The target is small nuclear ribonucleoprotein E, a subunit of the Sm ring in the eukaryotic spliceosome.

Target sequence: MSGRSQRVMVQPINIIFKHLQSKSKVQIWLYDNVSTRMEGVIIGFDEFMNVVLDSAVEVGIKGEPSRVELGRILLKGDNITLIQPVSA

Starting nanobody: EVQLVESGGGVVQPGGSLRLSCAASGFTIGSYFMYWYRQAAGIERELIATILTSGEALYVDSVKGRFTISRDNSENTMYLQMNSLRAEDTGLYYCARLGRLNVDDFYWGQGTLVTVSS

Predicted structure:
Amino acid sequence: MSGRSQRVMVQPINIIFKHLQSKSKVQIWLYDNVSTRMEGVIIGFDEFMNVVLDSAVEVGIKGEPSRVELGRILLKGDNITLIQPVSA
Amino acid sequence: EVQLVESGGGVVQPGGSLRLSCAASGFTIGSYFMYWYRQAAGIERELIATILTSGEALYVDSVKGRFTISRDNSENTMYLQMNSLRAEDTGLYYCARLGRLNVDDFYWGQGTLVTVSS
Repeated sequence: MSGRSQRVMVQPINIIFKHLQSKSKVQIWLYDNVSTRMEGVIIGFDEFMNVVLDSAVEVGIKGEPSRVELGRILLKGDNITLIQPVSA
Repeated sequence: EVQLVESGGGVVQPGGSLRLSCAASGFTIGSYFMYWYRQAAGIERELIATILTSGEALYVDSVKGRFTISRDNSENTMYLQMNSLRAEDTGLYYCARLGRLNVDDFYWGQGTLVTVSS
């Protein structure tokens, strides 16, 4: 039961595919910017865990609340630390 | 340059079968996750299936058991075998690869039309 790791760089492929299939909104934590997170709908990903996020919104989580609409963006896999559903 | 060319679409009765092809050039098809999407009139493109670099395939629930994705690395070509076709499978079928960062979200082919009609 020591398999509860404190950090998961990338979730298993089948879980990410499930987000893709369900078009569920996710929140994505970034390595290079801990003051904001990305929200949106995953519409594709590759073997390096680069992710295409549609209807993307940059959400400020430190200081004053903010939300900035970004449209469709590609997030580099090496900058993604965690992917979570928003409204599971 | 990266190019994807779909073929094999046509008109088929419900319950019928079709095999689609996706010929790739400008990259090695087995080195990337490859996707099949489809688009019915008036609807956004929807995911159907993906084949991973390992050769493992993942399918959306609506096509599981009816569609099979495969790849021939020697011909640099991906396939979609569609069995037990239904009217709701009608649409334009695209193969896709994730695009270049800061330029495109996907590389798409031009699509091949599948019409399932009774």

The site spans a helix bearing Ile13, Phe17 and Gln21, a largely nonpolar strand from Ile43 to Phe45, the acidic pair Asp46 and Glu47, and nearby Val52, Arg72 and Leu74. Numbering is sequential along each chain and follows no antibody scheme. All structures and rankings here are predictions, with no affinity measurements behind them.

## Mutant 1

Y32L+F33L+L52Q+L98Y alters all three binder CDRs. Tyr32 grazes target Glu47, Phe33 covers Phe45 to Glu47, Leu52 meets Ile13, and Leu98 sits against Phe45, Asp46, Asn50, Val52 and Leu74. The mutant ranks lower than the start. It has no reliable pose, so the cause is unclear.

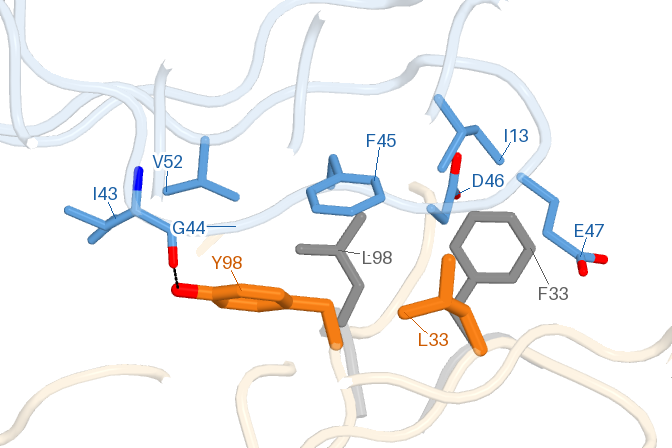
L98Y and F33L near target Ile13, Phe45 and Val52, with old side chains gray, new ones orange and target residues blue. Dashes in these pictures mark polar contacts in a single prediction; the text counts only contacts that most of the models share.

## Mutant 2

R100G removes a CDR3 side chain that only brushes target Leu74. The ranking is about level, and the starting design stays. Gly100 is just as marginal, and binder Leu98 loses contact with Leu74. The arginine apparently contributes little here.

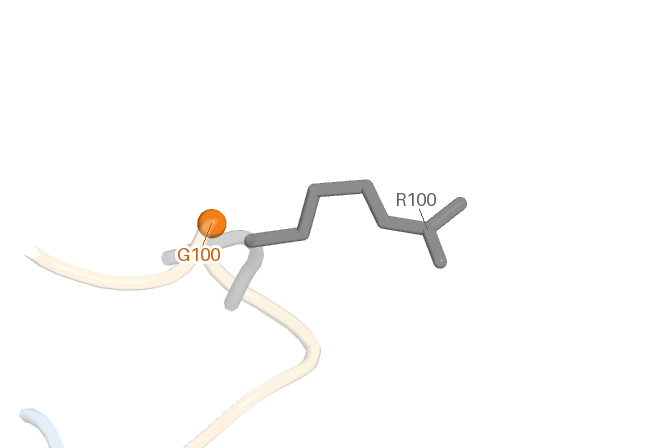
R100G, with no target residue close enough to draw.

## Mutant 3

T53E+L98Y replaces CDR2 Thr53, which rests on target Glu47, and CDR3 Leu98, beside Phe45 and Val52. The pair ranks lower. No dependable pose emerges; Glu53 may repel Glu47, or tyrosine may be too bulky at 98.

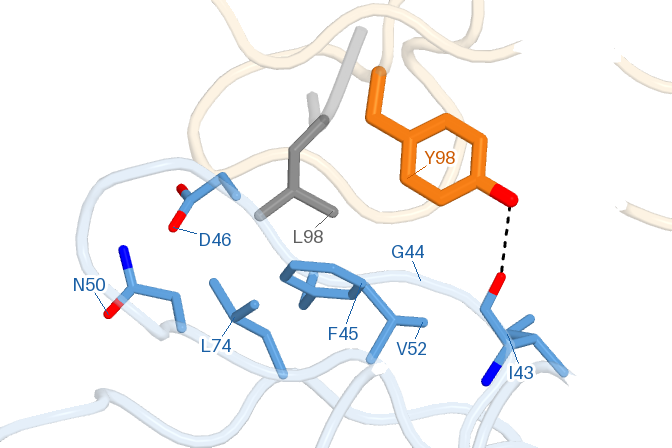
L98Y among target Phe45, Asp46, Val52 and Leu74.

## Mutant 4

L98I+D105L changes the same leucine and CDR3 Asp105, which forms a salt bridge with target Arg72. This ranks higher and becomes the best design so far.

Ile98 contacts target Gly44, Phe45, Asp46 and Val52, while Leu105 lies against Val52, Arg72 and Leu74. Elsewhere in the binder, Phe33 gains a backbone hydrogen bond to Glu47, Val60 reaches Phe17 and Arg100 pairs with Asp46, although Leu101 draws back from Leu74 and Lys76. Nonpolar coverage of the strands plausibly outweighs the lost salt bridge, but neither replacement is tested alone.

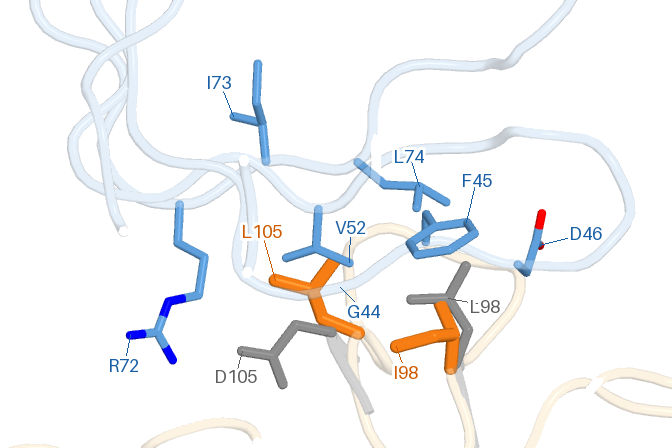
L98I+D105L with target Phe45, Val52, Arg72 and Leu74.

## Mutant 5

Y35R replaces a CDR1 tyrosine that hydrogen-bonds to the backbone of target Phe45. It ranks far lower than the best design so far. The complex cannot be modelled with confidence, possibly because arginine brings a charge into mostly nonpolar surroundings.

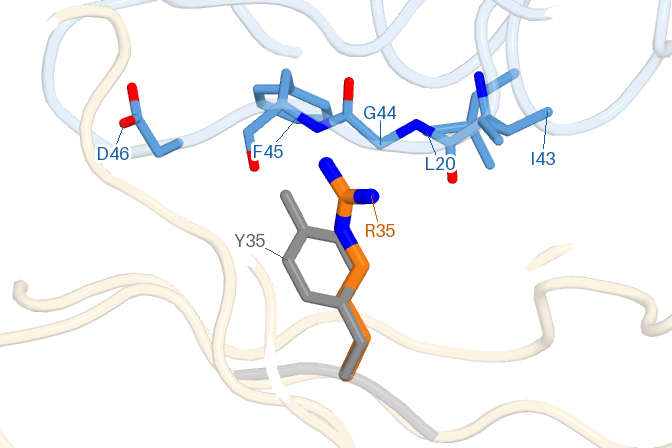
Y35R laid onto the earlier design's pose, near target Leu20, Ile43 and Phe45.

## Mutant 6

In F33N+G99R, binder Phe33 starts against target Ile13 and Phe45 to Glu47, while Gly99 in CDR3 skims Asp46 and Leu74. The result ranks far lower, with no trustworthy pose. Losing the aromatic ring could explain this, as could crowding by Arg99.

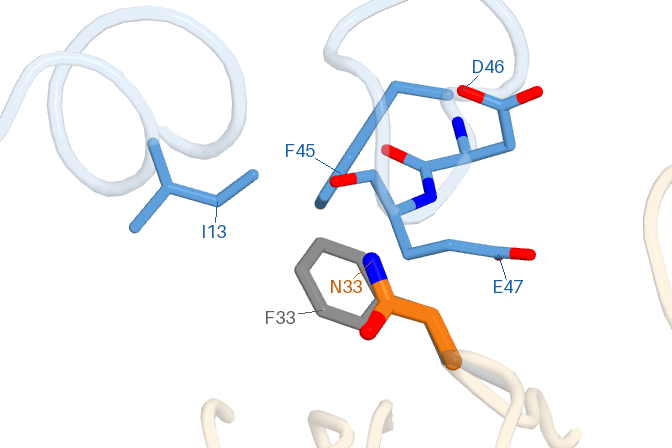
F33N beside target Ile13, Phe45, Asp46 and Glu47.

## Mutant 7

F33P+T50V+L101D+N102S replaces that ring again, along with Thr50 on target Phe17, Leu101 at the edge of Leu74, and Asn102, which hydrogen-bonds to the Leu74 backbone. The combination ranks lower.

Pro33 keeps only Asp46, Val50 still meets Phe17, Asp101 stays peripheral, and Ser102 has no lasting contact. Binder Thr53 gains hydrogen bonds to Glu47, but Leu52 leaves Ile13 and Arg100 loses its salt bridges to Asp46 and Glu47. Reduced packing at 33 and the lost bond at 102 are plausible contributors.

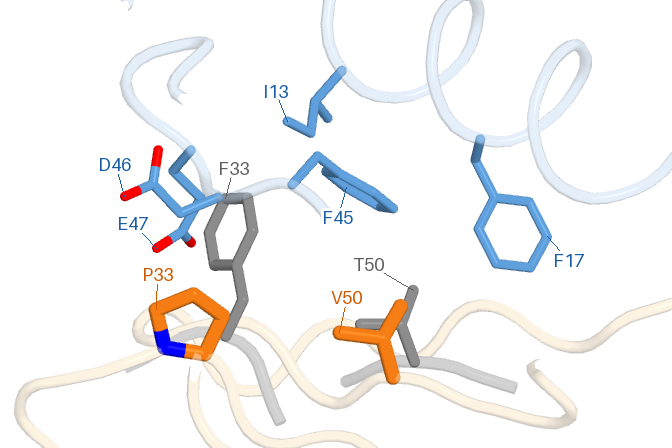
F33P and T50V with target Ile13, Phe17 and Phe45 to Glu47.

## Mutant 8

F33K+Y35W+L58I+G99A involves binder Phe33 and Tyr35, both at target Phe45, Leu58 on Phe17, and the lightly engaged Gly99. It ranks far lower. Its placement is uncertain, though a charge at 33 or a larger ring at 35 may fit poorly against the strand.

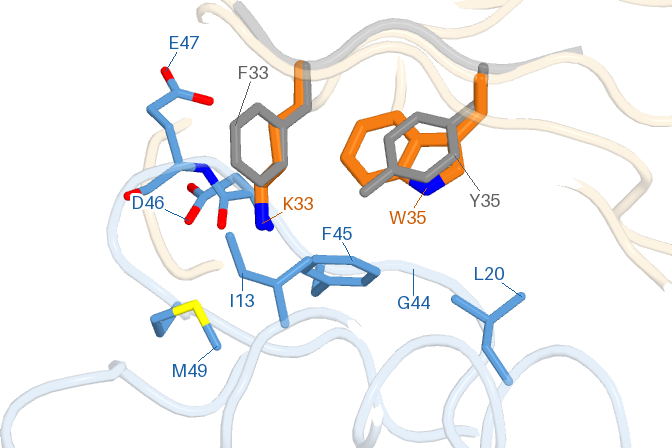
F33K and Y35W laid onto the earlier design's pose, near target Ile13, Leu20 and Phe45.

## Mutant 9

L101S replaces a CDR3 leucine in only glancing contact with target Leu74. The mutant ranks higher and is carried forward. Ser101 is equally peripheral, so the contacts do not explain the gain; a small polar residue may simply suit an exposed position.

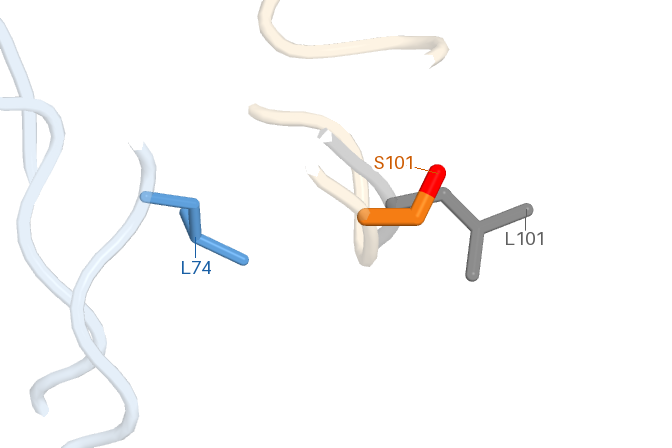
L101S next to target Leu74.

## Mutant 10

F33R+Y59W+I98Y+F106V changes binder Phe33 and Ile98, which share target Phe45 and Asp46, Tyr59, which grazes Phe17 and Gln21, and Phe106, which covers Ile43 and Val52. The ranking is far lower, and no convincing pose is found. Disturbing several nonpolar strand contacts at once is the likely cost.

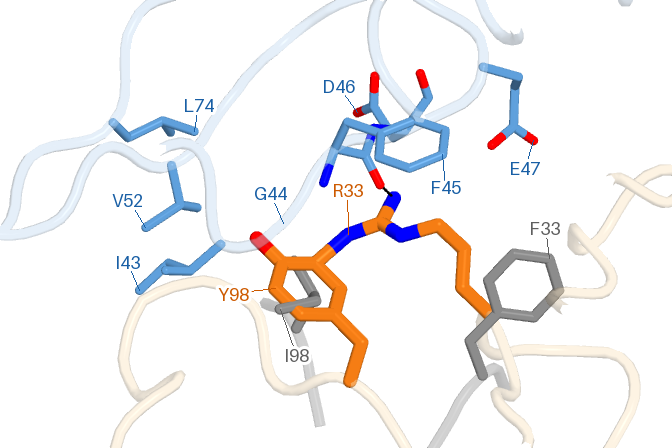
F33R and I98Y with target Ile43, Phe45, Glu47 and Val52.

## Mutant 11

Y35I+L58K+G99S+R100G replaces Tyr35, bonded to the target Phe45 backbone, Leu58 on Phe17, Gly99 near Asp46 and Leu74, and Arg100, which pairs with Asp46 and Glu47 and leans on Phe48. This mutant ranks far higher and is now the best design so far.

Lys58 in CDR2 lies along target Ile13 and Phe17 and hydrogen-bonds to Asn14, a role suited to its long carbon chain and polar tip. Gly100 makes a backbone hydrogen bond to Lys76. Ile35 hardly reaches Phe45, and Ser99 has no persistent partner. In the binder framework, Glu46 gains a salt bridge to target Lys23 and Asp61 settles against Gln21, while CDR3 Leu105 loses Val52.

The new helix and loop contacts may account for the gain, though no single replacement can be credited. In this combination, the Tyr35 hydrogen bond and Arg100 salt bridges appear dispensable.

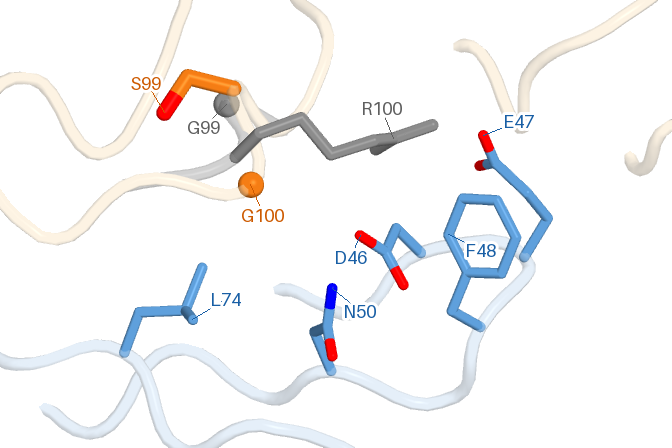
R100G and G99S near target Asp46, Glu47, Phe48 and Leu74.

## Mutant 12

I98N+G100Q alters Ile98, seated on target Gly44 to Asp46 and Val52, and Gly100, whose backbone bonds to Lys76. The pair ranks far lower and yields no reliable pose. Asparagine may be too polar for that patch, and glutamine may restrict the loop's shape.

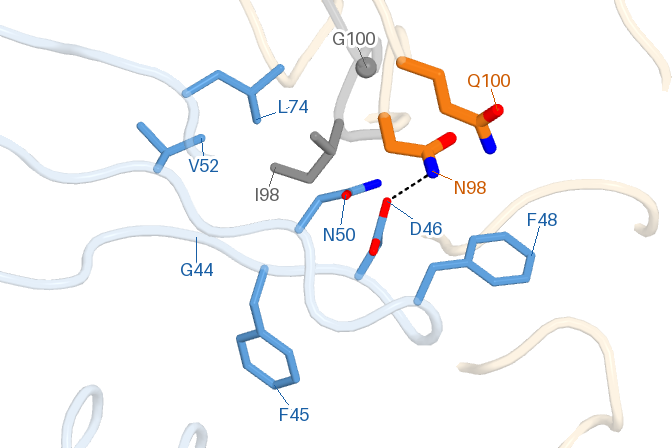
I98N+G100Q with target Phe45, Asp46, Phe48 and Val52.

## Mutant 13

T50A+L52I+K58D+L105G changes Thr50, just touching target Phe17, Leu52 on Ile13, Lys58 along the helix, and Leu105 on Arg72 to Leu74. It ranks far lower, with its binding mode unresolved. Aspartate probably lacks lysine's reach, and glycine leaves no side chain for packing at 105.

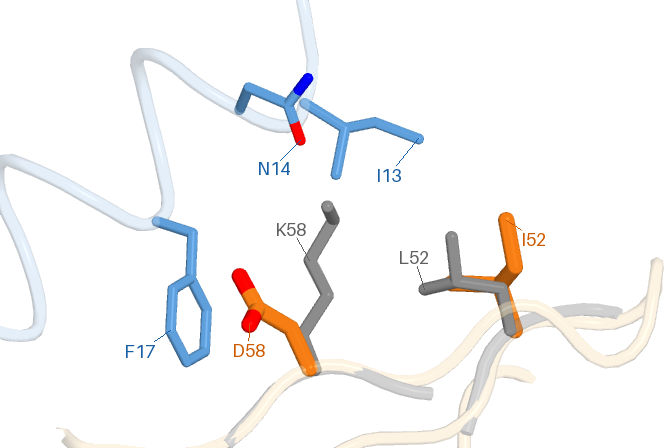
K58D and L52I laid onto the earlier design's pose, beside target Ile13, Asn14 and Phe17.

## Mutant 14

K58L+G100R+S101F+L105D restores three starting residues and enlarges Ser101, at the fringe of target Leu74. Beforehand, Lys58 bonds to Asn14, Gly100 bonds to Lys76, and Leu105 covers Arg72 to Leu74. The mutant ranks far lower. With no dependable pose, the loss of those contacts is only a plausible explanation.

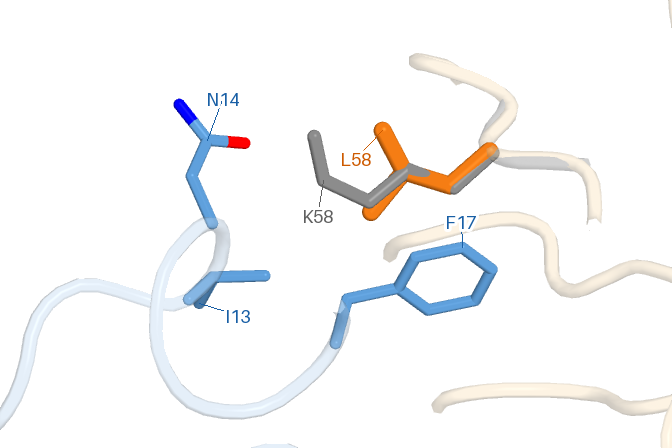
K58L laid onto the earlier design's pose, with target Ile13, Asn14 and Phe17.

## Mutant 15

F33Y+I98R+N102H+L105D replaces binder Phe33 and Ile98, both around target Phe45, and Asn102 and Leu105, both on Leu74. Together they rank far lower. The pose is uncertain; charges at 98 and 105 may be costly where nonpolar side chains meet the strands.

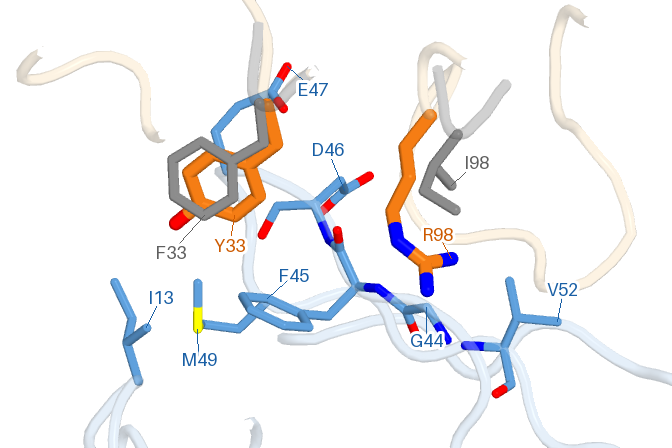
F33Y and I98R laid onto the earlier design's pose, near target Phe45, Met49 and Val52.

## Mutant 16

S31D replaces a CDR1 serine that only skirts target Glu47. The ranking is essentially unchanged, and the replacement is not kept. Asp31 is similarly remote, probably too far out for its charge to matter.

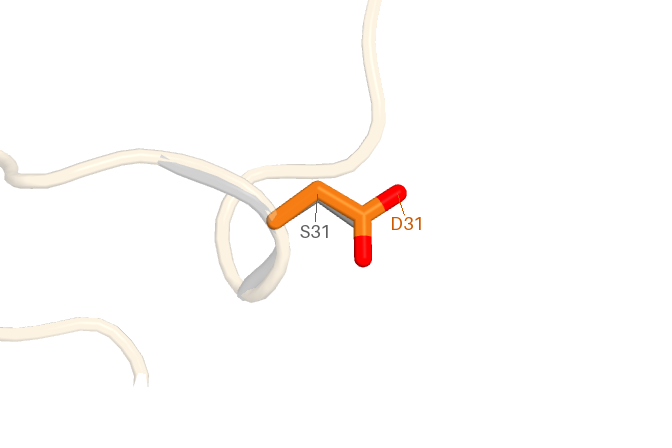
S31D, with no target residue within drawing range.

## The overall best

Mutant 11 is the overall best. It carries Y35I+L58K+L98I+G99S+R100G+L101S+D105L, ranks far higher than the start, and has a confidently predicted interface.

Final sequence: EVQLVESGGGVVQPGGSLRLSCAASGFTIGSYFMIWYRQAAGIERELIATILTSGEAKYVDSVKGRFTISRDNSENTMYLQMNSLRAEDTGLYYCARISGSNVDLFYWGQGTLVTVSS

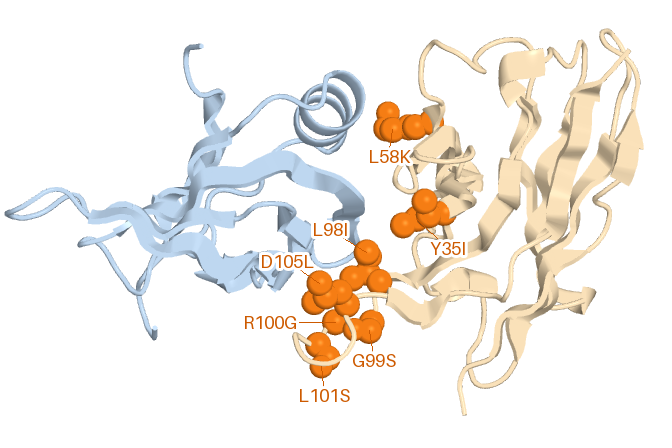
The final complex, with the target pale blue, the binder pale orange and side chains that differ from the start as orange spheres.

## What the predictions favor

The predictions favor nonpolar coverage of the target's strands: binder Phe33 and Ile98 around Phe45, Leu105 along Arg72 to Leu74, and Phe106 on Ile43 and Val52. At the helix, they favor binder Leu47 on Phe17 and Leu20, Leu52 on Ile13, and a long, polar-tipped Lys58 reaching Asn14.

Polar contacts surround this core. Binder Tyr37 and Asn102 hydrogen-bond to the target backbone, and framework Glu44 and Glu46 pair with target Arg72 and Lys23. Small residues suit binder positions 99 to 101, although only L101S improves the ranking when tested alone.

Arginine at binder position 35 is the clearest thing to avoid. Mutants that replace Phe33, put tyrosine, asparagine or arginine at 98, or trade Leu105 for glycine or aspartate also rank lower, though always alongside other replacements. On this evidence, the predictions favor keeping those positions hydrophobic and close to their final size.